The target was an Arm DNA-binding domain-containing protein from Bacteroidota, possibly a single domain of it. The site spanned strands, loops and helices, with many basic side chains around a few nonpolar patches. The binder was a 63-residue minibinder that met this surface with two helices. All structures and binding outcomes here came from computational prediction, and none was measured experimentally.

Target sequence: MNIKRNIIFALESRKKNGVPITENVPIRMRVIFASQRIEFTTGYRIDTAKWDADKQRVKNGCTNKLKLSASEINADLLRQYTEIQNIFKEFEVQNVLPTPAQIKDSFNARMKD

Starting binder: MRLSPRMERRVQEWLDENIGDARRMSDDPAEVRREEERIRALGERIRAILRARAAAAGGDDDQ

Here is the predicted structure of the unmutated complex.
């Protein structure tokens, strides 16, 4: 079985009193498959000016509020992406189409350890 | 090596913000709890990174 999926990292758009929030904005991971959509908070936040939307990464040389580097943040985003892909690969091997709940539960279980 | 009290507070504030994000994304308490556990584990990874940087930068303060 081959499960078509798209995994995207994007900033969460928010406003305060009608004004877009541009500092310390949550990075979300969006997983799209079988006409369904799952969103996770990655646990990272970054200023809008420091985010490369085309590459879906923190810009080189930038740091977040905790002074974590772009390299450190982007490495963990890649780790999260890889775990989602591994979850889909396991369902493909079992020839089973997963539900959103199964993807969420598996990801949270894998990443907490 | 221990993080400074200031850095520990910054990490805790970061955790609180990200747990709040998880709560906004789901109305299912069990799902939120599982996400909170993941975020706390990420926090431990971040503390380890920050401790390692502090150790490399601070050096031994032996006289």
């Amino acid at each position: 079985m081959n499960i078509k999926r798209n995994i995207i990292f994007a900033l969460e758009s928010r406003k305060k009193n009608g004004v877009p929030i541009t500092e310390n904005v949550p990075i979300r991971m969006r997983v799209i498959f079988a006409s369904q959509r799952i969103e996770f908070t990655t646990g990272y936040r970054i200023d809008t000016a420091k985010w490369d939307a085309d590459k879906q990464r923190v810009k080189n040389g930038c740091t977040n509020k905790l002074k974590l580097s772009a390299s450190e943040i982007n490495a963990d985003l890649l780790r999260q992406y890889t775990e989602i892909q591994n979850i889909f690969k396991e369902f493909e091997v079992q020839n089973v189409l997963p539900t959103p709940a199964q993807i969420k539960d598996s990801f949270n279980a894998r990443m907490k350890d | 090596m221990r993080l400074s009290p200031r850095m520990e507070r910054r990490v805790q504030e970061w955790l609180d913000e990200n747990i709040g994000d998880a709560r906004r994304m789901s109305d299912d308490p069990a799902e939120v709890r599982r996400e909170e556990e993941r975020i706390r584990a990420l926090g431990e990874r971040i503390r380890a990174i920050l401790r390692a940087r502090a150790a490399a930068a601070g050096g031994d303060d032996d006289q």

The binder's first helix ran past the target's Arg14, Arg45 and Lys65, while its second reached from Lys104 and Lys112 across to Leu68 and Glu72. A script chose the changes, all in the binder. Each variant was built on and compared with the working design, meaning the best so far, which at first was the starting binder.

## Variant 1: R34L/L42F

The binder's Arg34 formed a salt bridge with the target's Asp105 and rested against Asn108, while its Leu42 lay on the target's Gly43 and Tyr44. This variant was a poorer predicted binder and was set aside. Both new side chains kept the same neighbours, but leucine could not pair with Asp105. The lost bridge or the bulkier ring may have outweighed a new hydrogen bond from the binder's Asn18 to the target's Thr41.

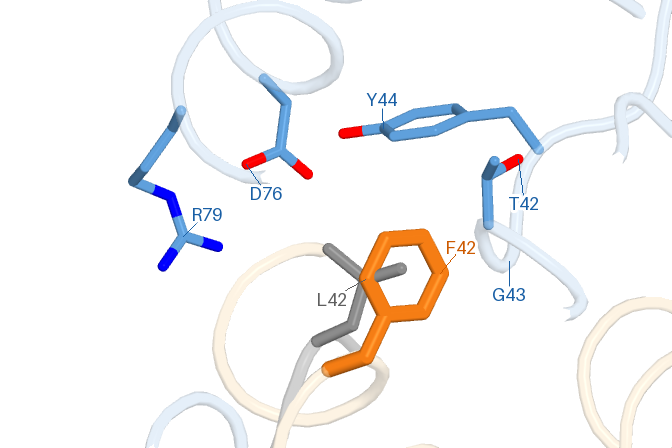
L42F beside the target's Gly43 and Tyr44, with the old side chain gray, the new one orange and target residues blue. These views use one predicted model apiece and draw its polar contacts as dashes; the description keeps to bonds found in a majority of the models.

## Variant 2: M25F/A41T

The binder's Met25 lay across the target's Arg28, Glu39, Phe40 and Thr41, and its Ala41 sat against the target's Lys112. Together the changes were expected to reduce affinity sharply, and no reliable complex emerged. A rigid ring may have fitted the strands less well than flexible methionine, or branched threonine may have crowded the lysine.

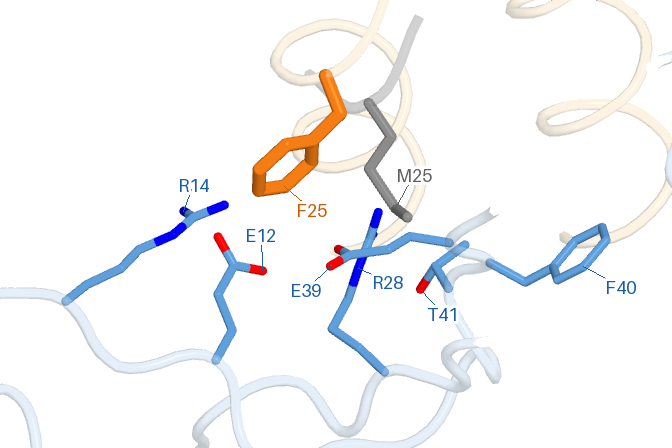
M25F near the target's Arg28, Glu39, Phe40 and Thr41.

## Variant 3: R38V/I49Y

In the second helix, Arg38 hydrogen-bonded to the target's Thr41 backbone and Asn108, and leaned on Phe107 and Met111. The binder's Ile49 only grazed the target's Leu68 and Glu72. The result was a far poorer predicted binder, whose position on the target was uncertain. Valine has neither arginine's reach nor its hydrogen-bond donors, making it the likelier cause, though the tyrosine was not tested alone.

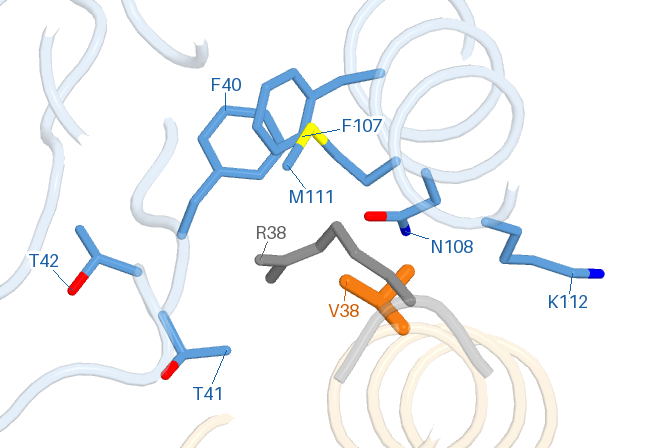
R38V with the target's Thr41, Phe107, Asn108 and Met111.

## Variant 4: E37K/I46L

The binder's Glu37 made a salt bridge with the target's Lys112, and its Ile46 touched the target's Leu68. A large drop in affinity was expected, and the binder could not be placed with confidence. Reversing the charge would have set lysine against lysine, a plausible penalty, but the reshaped side chain at 46 may also have mattered.

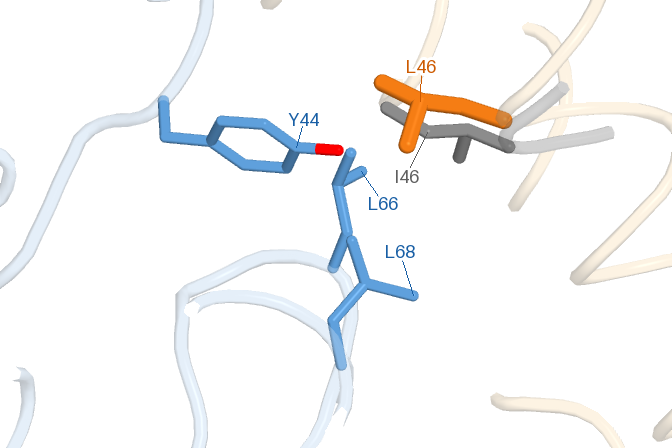
I46L near the target's Tyr44, Leu66 and Leu68.

## Variant 5: R24K/I46L

Here the same change at Ile46, beside the target's Leu68, was paired with one at the binder's Arg24, which touched the target's Arg14 and lay near its similarly charged Arg45. Conservative as both looked, they gave a much poorer predicted binder with no trustworthy pose. The recurrence cast suspicion on I46L, perhaps because isoleucine's branching suited this spot, without isolating it.

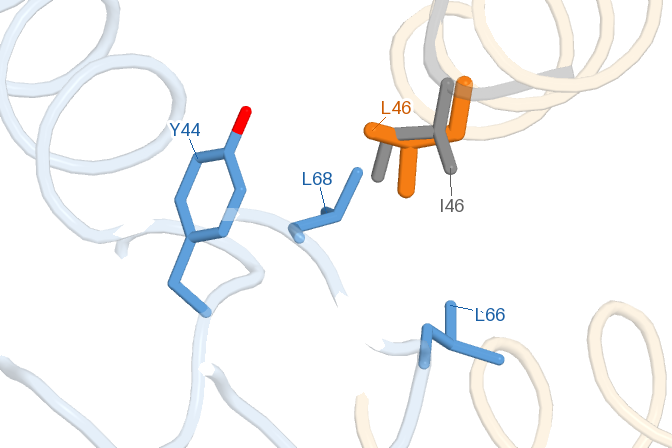
I46L with the target's Tyr44, Leu66 and Leu68.

## Variant 6: R24Y/L42F

Aromatic rings replaced the binder's Arg24, next to the target's Arg14, and its Leu42, over the target's Gly43 and Tyr44. The pair was expected to reduce affinity greatly, and the modelling settled on no dependable arrangement. L42F had now appeared in two poorer variants, hinting at limited room there, although the tyrosine could have added to the loss.

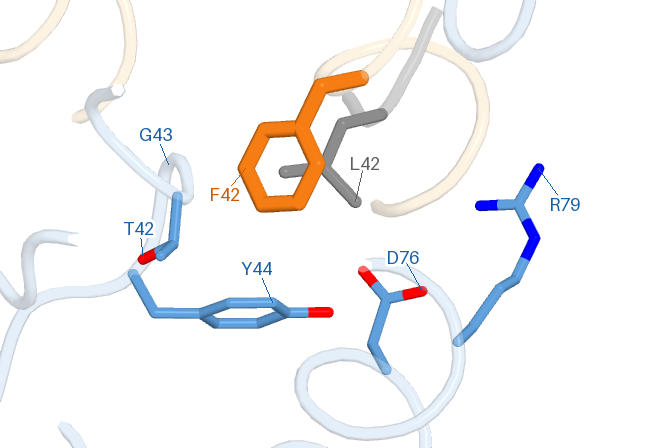
L42F by the target's Thr42, Gly43 and Tyr44.

## Variant 7: E17N/M25W

The binder's Glu17 hydrogen-bonded to the target's Asn24, touched Arg45 and paired with Lys65. Its Met25 covered the target's strands around Phe40. This was a far poorer predicted binder, again without a credible complex. Asparagine removed a negative charge from a basic neighbourhood, and tryptophan put another large ring at 25, so either could have been responsible.

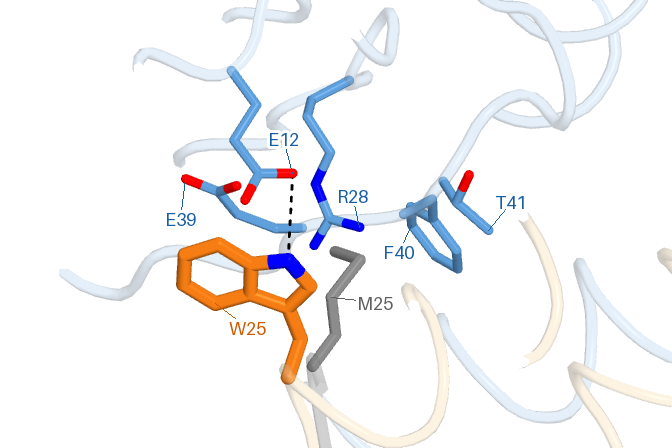
M25W near the target's Arg28, Glu39, Phe40 and Thr41.

## Variant 8: R24E/R53N

The binder's Arg24 faced the target's Arg14 and Arg45, while its Arg53 bonded to the target's Lys67 backbone and formed a salt bridge with Glu72. Expected affinity was essentially unchanged, so the working design stayed. Neither new residue held a consistent contact with the target. Relief of repulsion at 24 may have offset the losses at 53, but the contacts could not establish that.

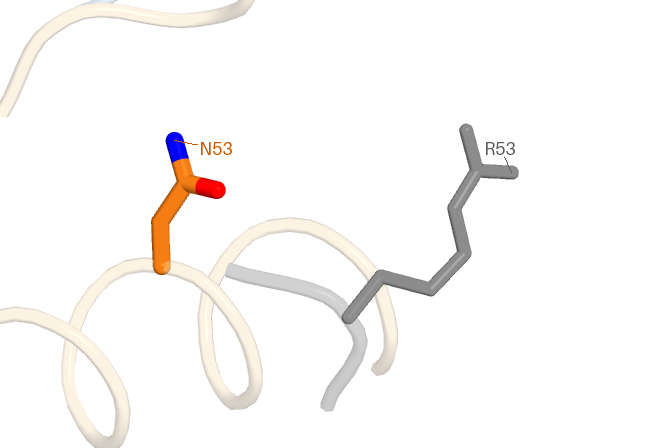
R53N, with the old binder laid onto the new pose and no target residue close enough to be drawn.

## Variant 9: E35K/I39L

Both positions were marginal: the binder's Glu35 brushed the target's Glu39, Phe40, Thr41 and Asn108, and its Ile39 just reached the target's Thr41. The changes were expected to reduce affinity and were dropped. Leucine settled against Thr41, while lysine only skimmed Asn108. In the first helix, Glu17 and Asp21 lost packing against the target's Arg45 and Pro26, respectively. Extra positive charge near a basic target may have hurt, but the contacts gave no clear explanation.

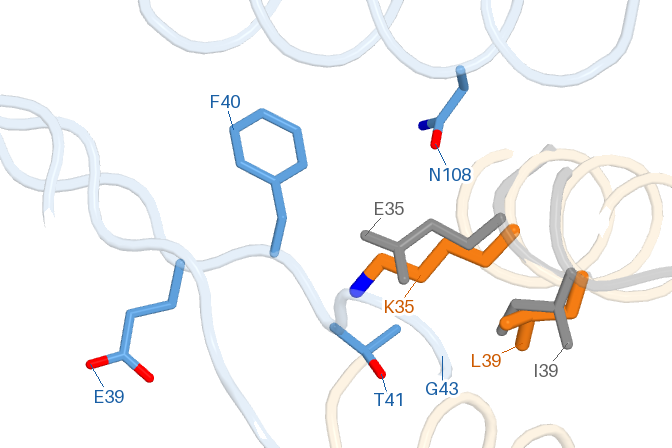
E35K/I39L with the target's Glu39, Phe40, Thr41 and Asn108.

## Variant 10: D21E/I46H

The binder's Asp21 formed salt bridges with the target's Arg14 and Arg45, touched Pro26 and Thr41, and lay near the like-charged Glu12. Its Ile46 rested on the target's Leu68. The outcome was a poorer predicted binder. Yet glutamate kept the bridges and added one to the target's Arg28, and histidine reached the target's Tyr44 and Leu66 as well as Leu68. A polar ring may have suited that nonpolar patch badly, despite touching more of it.

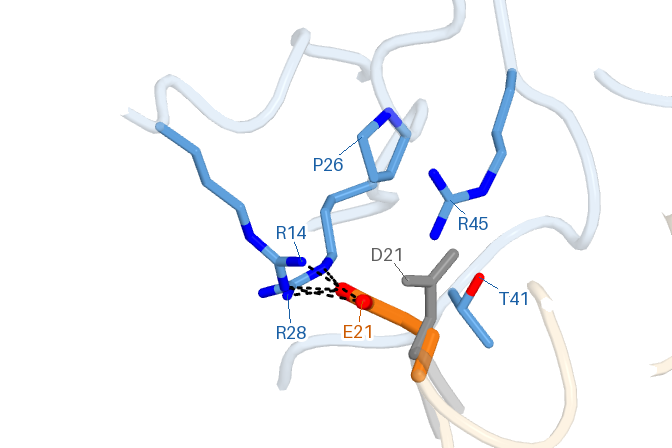
D21E among the target's Arg14, Pro26, Arg28, Thr41 and Arg45.

## Variant 11: E17Q/D21W

These changes replaced the binder's Glu17, paired with the target's Lys65, and its Asp21, paired with the target's Arg14 and Arg45. Expected affinity fell steeply, and no convincing pose remained. Removing both acids probably left this basic patch without charge partners, and tryptophan's bulk may have compounded the problem.

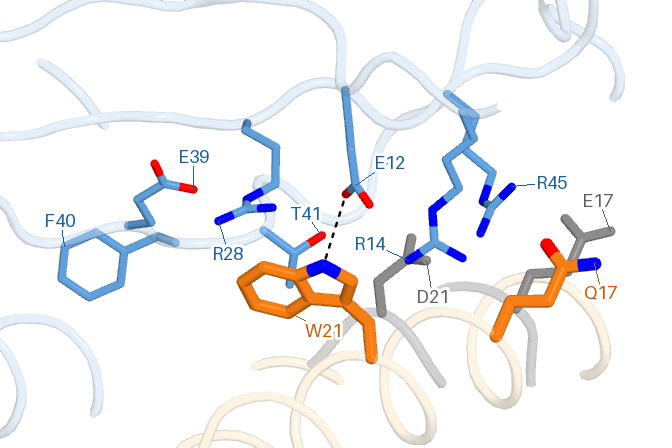
D21W and E17Q near the target's Arg14, Arg28, Thr41 and Arg45.

## Variant 12: L42T/R53N

The binder's Leu42 covered the target's Gly43 and Tyr44, and its Arg53 engaged the target's Lys67 backbone and Glu72. This combination made a poorer predicted binder. Threonine kept Tyr44 but lost Gly43, and asparagine offered Glu72 only a hydrogen bond. Since R53N had earlier been part of a neutral pair, the smaller, more polar residue at 42 was a reasonable suspect, though R24E might have masked a cost then.

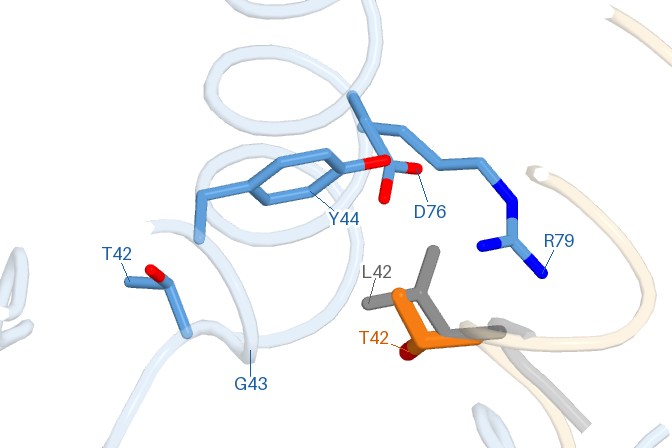
L42T beside the target's Thr42, Gly43 and Tyr44.

## Variant 13: D21I/R24P

The binder's Asp21 bridged the target's Arg14 and Arg45, and its Arg24 sat close to those same arginines. The variant was a much poorer predicted binder and could not be positioned reliably. Isoleucine cannot form salt bridges, and proline tends to disrupt a helix, so both the interface and the fold may have suffered.

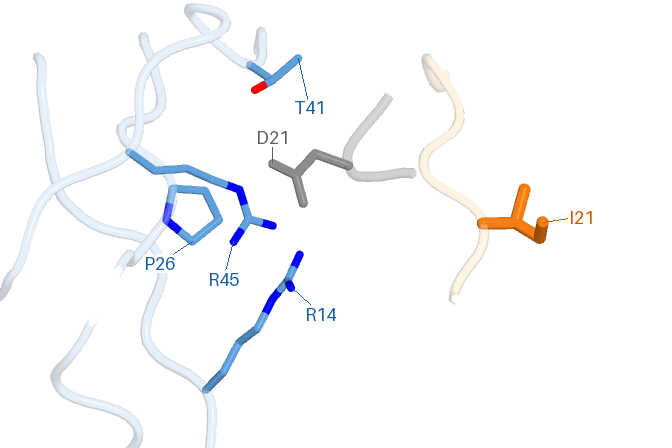
D21I near the target's Arg14, Pro26, Thr41 and Arg45, with the variant laid onto the earlier design's pose.

## Variant 14: R10I/E35T

The binder's Arg10 hydrogen-bonded to the backbone of the target's Lys65 but lay near the positive Lys67. Its Glu35 made only glancing contacts, including the target's Thr41 and Asn108. These changes were expected to enhance affinity, and both entered the working design. Isoleucine nestled against the target's Leu66, while threonine remained peripheral. Trading charge repulsion for a nonpolar contact seemed the likelier benefit, although the two changes were not separated.

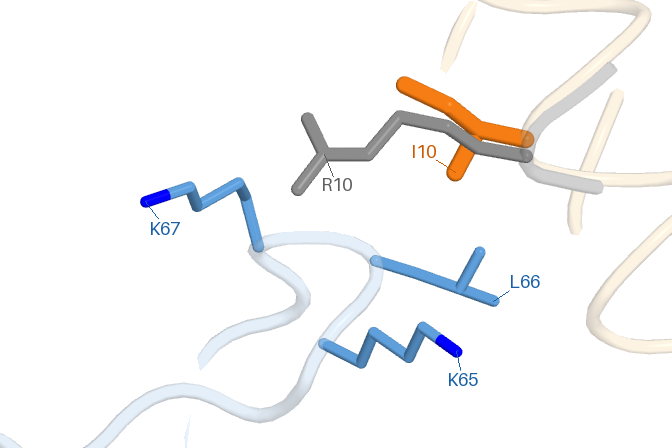
R10I beside the target's Lys65, Leu66 and Lys67.

## Variant 15: E17Q/A22L

In the new working design, Glu17 formed salt bridges with the target's Arg45 and Lys65 and a hydrogen bond with Asn24. The binder's Ala22 had no consistent partner. A far poorer predicted binder resulted, and it was discarded. Glutamine retained only the bond to Asn24, and leucine scarcely reached the target's Thr41. The lost charge was a plausible cause, consistent with the earlier amides at 17, though leucine might have contributed.

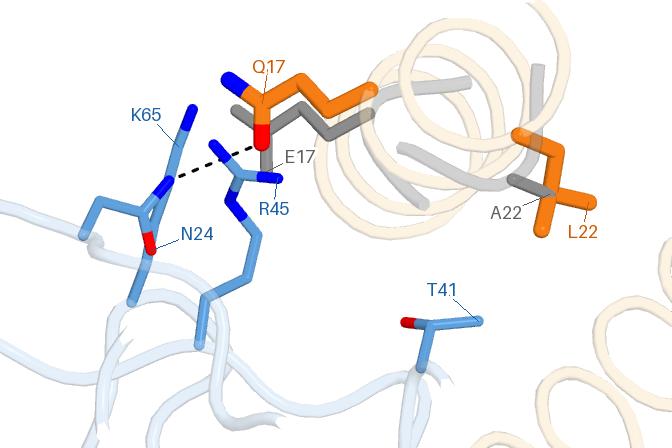
E17Q/A22L with the target's Asn24, Thr41, Arg45 and Lys65.

## Variant 16: W14E/D61P

The binder's Trp14 hydrogen-bonded to the target's Gly43 backbone and lay against Gly43 and Leu66. Its Asp61, in the tail, had no regular contact. This pair was expected to enhance affinity greatly and was carried forward. Glutamate hydrogen-bonded to the target's Asn24 and lay along Arg45 and Leu66, while proline stayed clear of the interface. The binder's Asn18 gained a hydrogen bond to the target's Arg45, although its Glu17 lost packing there and the bridge to Lys65. An acid probably suited this basic patch better than a bulky ring, but an indirect effect of proline could not be excluded.

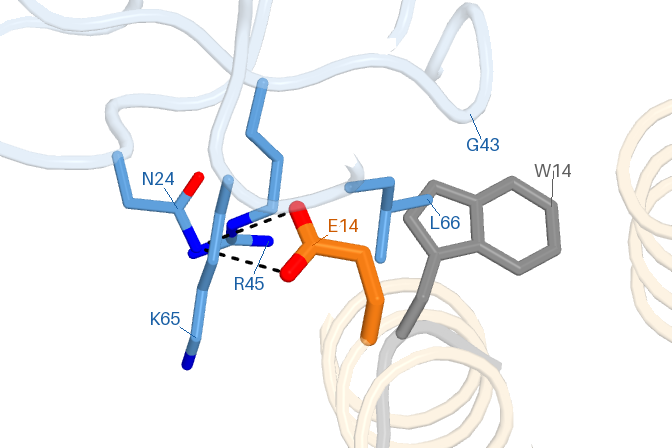
W14E among the target's Asn24, Gly43, Arg45, Lys65 and Leu66.

## Variant 17: R38K/L42V

The binder's Arg38 still bonded to the target's Thr41 backbone and Asn108 while lying on Phe107 and Met111, and its Leu42 still covered the target's Gly43 and Tyr44. Shortening both gave a far poorer predicted binder with no secure pose, so neither change was kept. Lysine preserved the charge but probably could not reproduce arginine's hydrogen bonds, and valine may have left a gap.

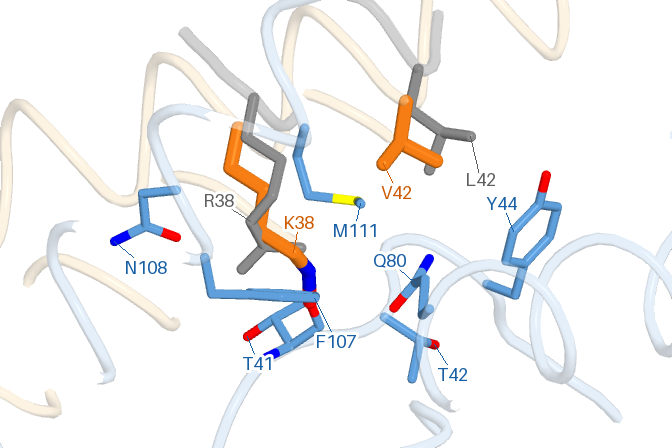
R38K/L42V near the target's Thr41, Tyr44, Phe107, Asn108 and Met111.

## What the target wanted

The best design was variant 16, carrying R10I/W14E/E35T/D61P. It was a far better predicted binder than the start, and its interface was modelled with confidence.

Final binder: MRLSPRMERIVQEELDENIGDARRMSDDPAEVRRTEERIRALGERIRAILRARAAAAGGDPDQ

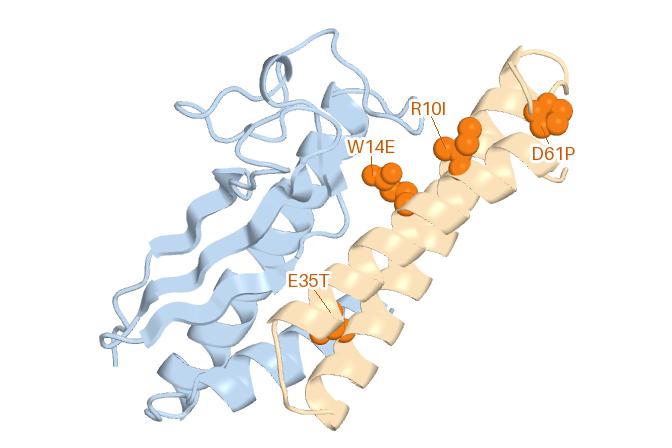
The whole final complex, with the target pale blue, the binder pale orange and side chains that differ from the start as orange spheres.

Because changes came in pairs, each positional preference remained an inference. On the first helix, the predictions favored acids facing the target's basic patch: Glu14 by the target's Asn24 and Arg45, Glu17 paired with Arg45, and Asp21 paired with Arg14 and Arg45. The binder's Asn18 added hydrogen bonds there, and its Glu13 paired with the target's Lys65. On either side, they favored nonpolar Ile10 against the target's Leu66 and flexible Met25 on the strands.

On the second helix, they favored Arg38, with its hydrogen bonds to the target's Thr41 and Asn108, and medium-sized aliphatic residues: Leu42 on the target's Gly43 and Tyr44, and Ile46 on Leu66 and Leu68. Complementary charges bordered these, with the binder's Glu31, Glu37, Arg45 and Arg53 meeting the target's Lys104, Lys112, Asp76 and Glu72, respectively. The binder's Thr35 also hydrogen-bonded to the target's Asn108.

The predictions argued against neutralizing binder positions 17 or 21, putting lysine at 35 or 37, placing rings at 25, 42 or 46, and shortening 38 or 42. They favored matching charge and exact shape over simply adding contacts.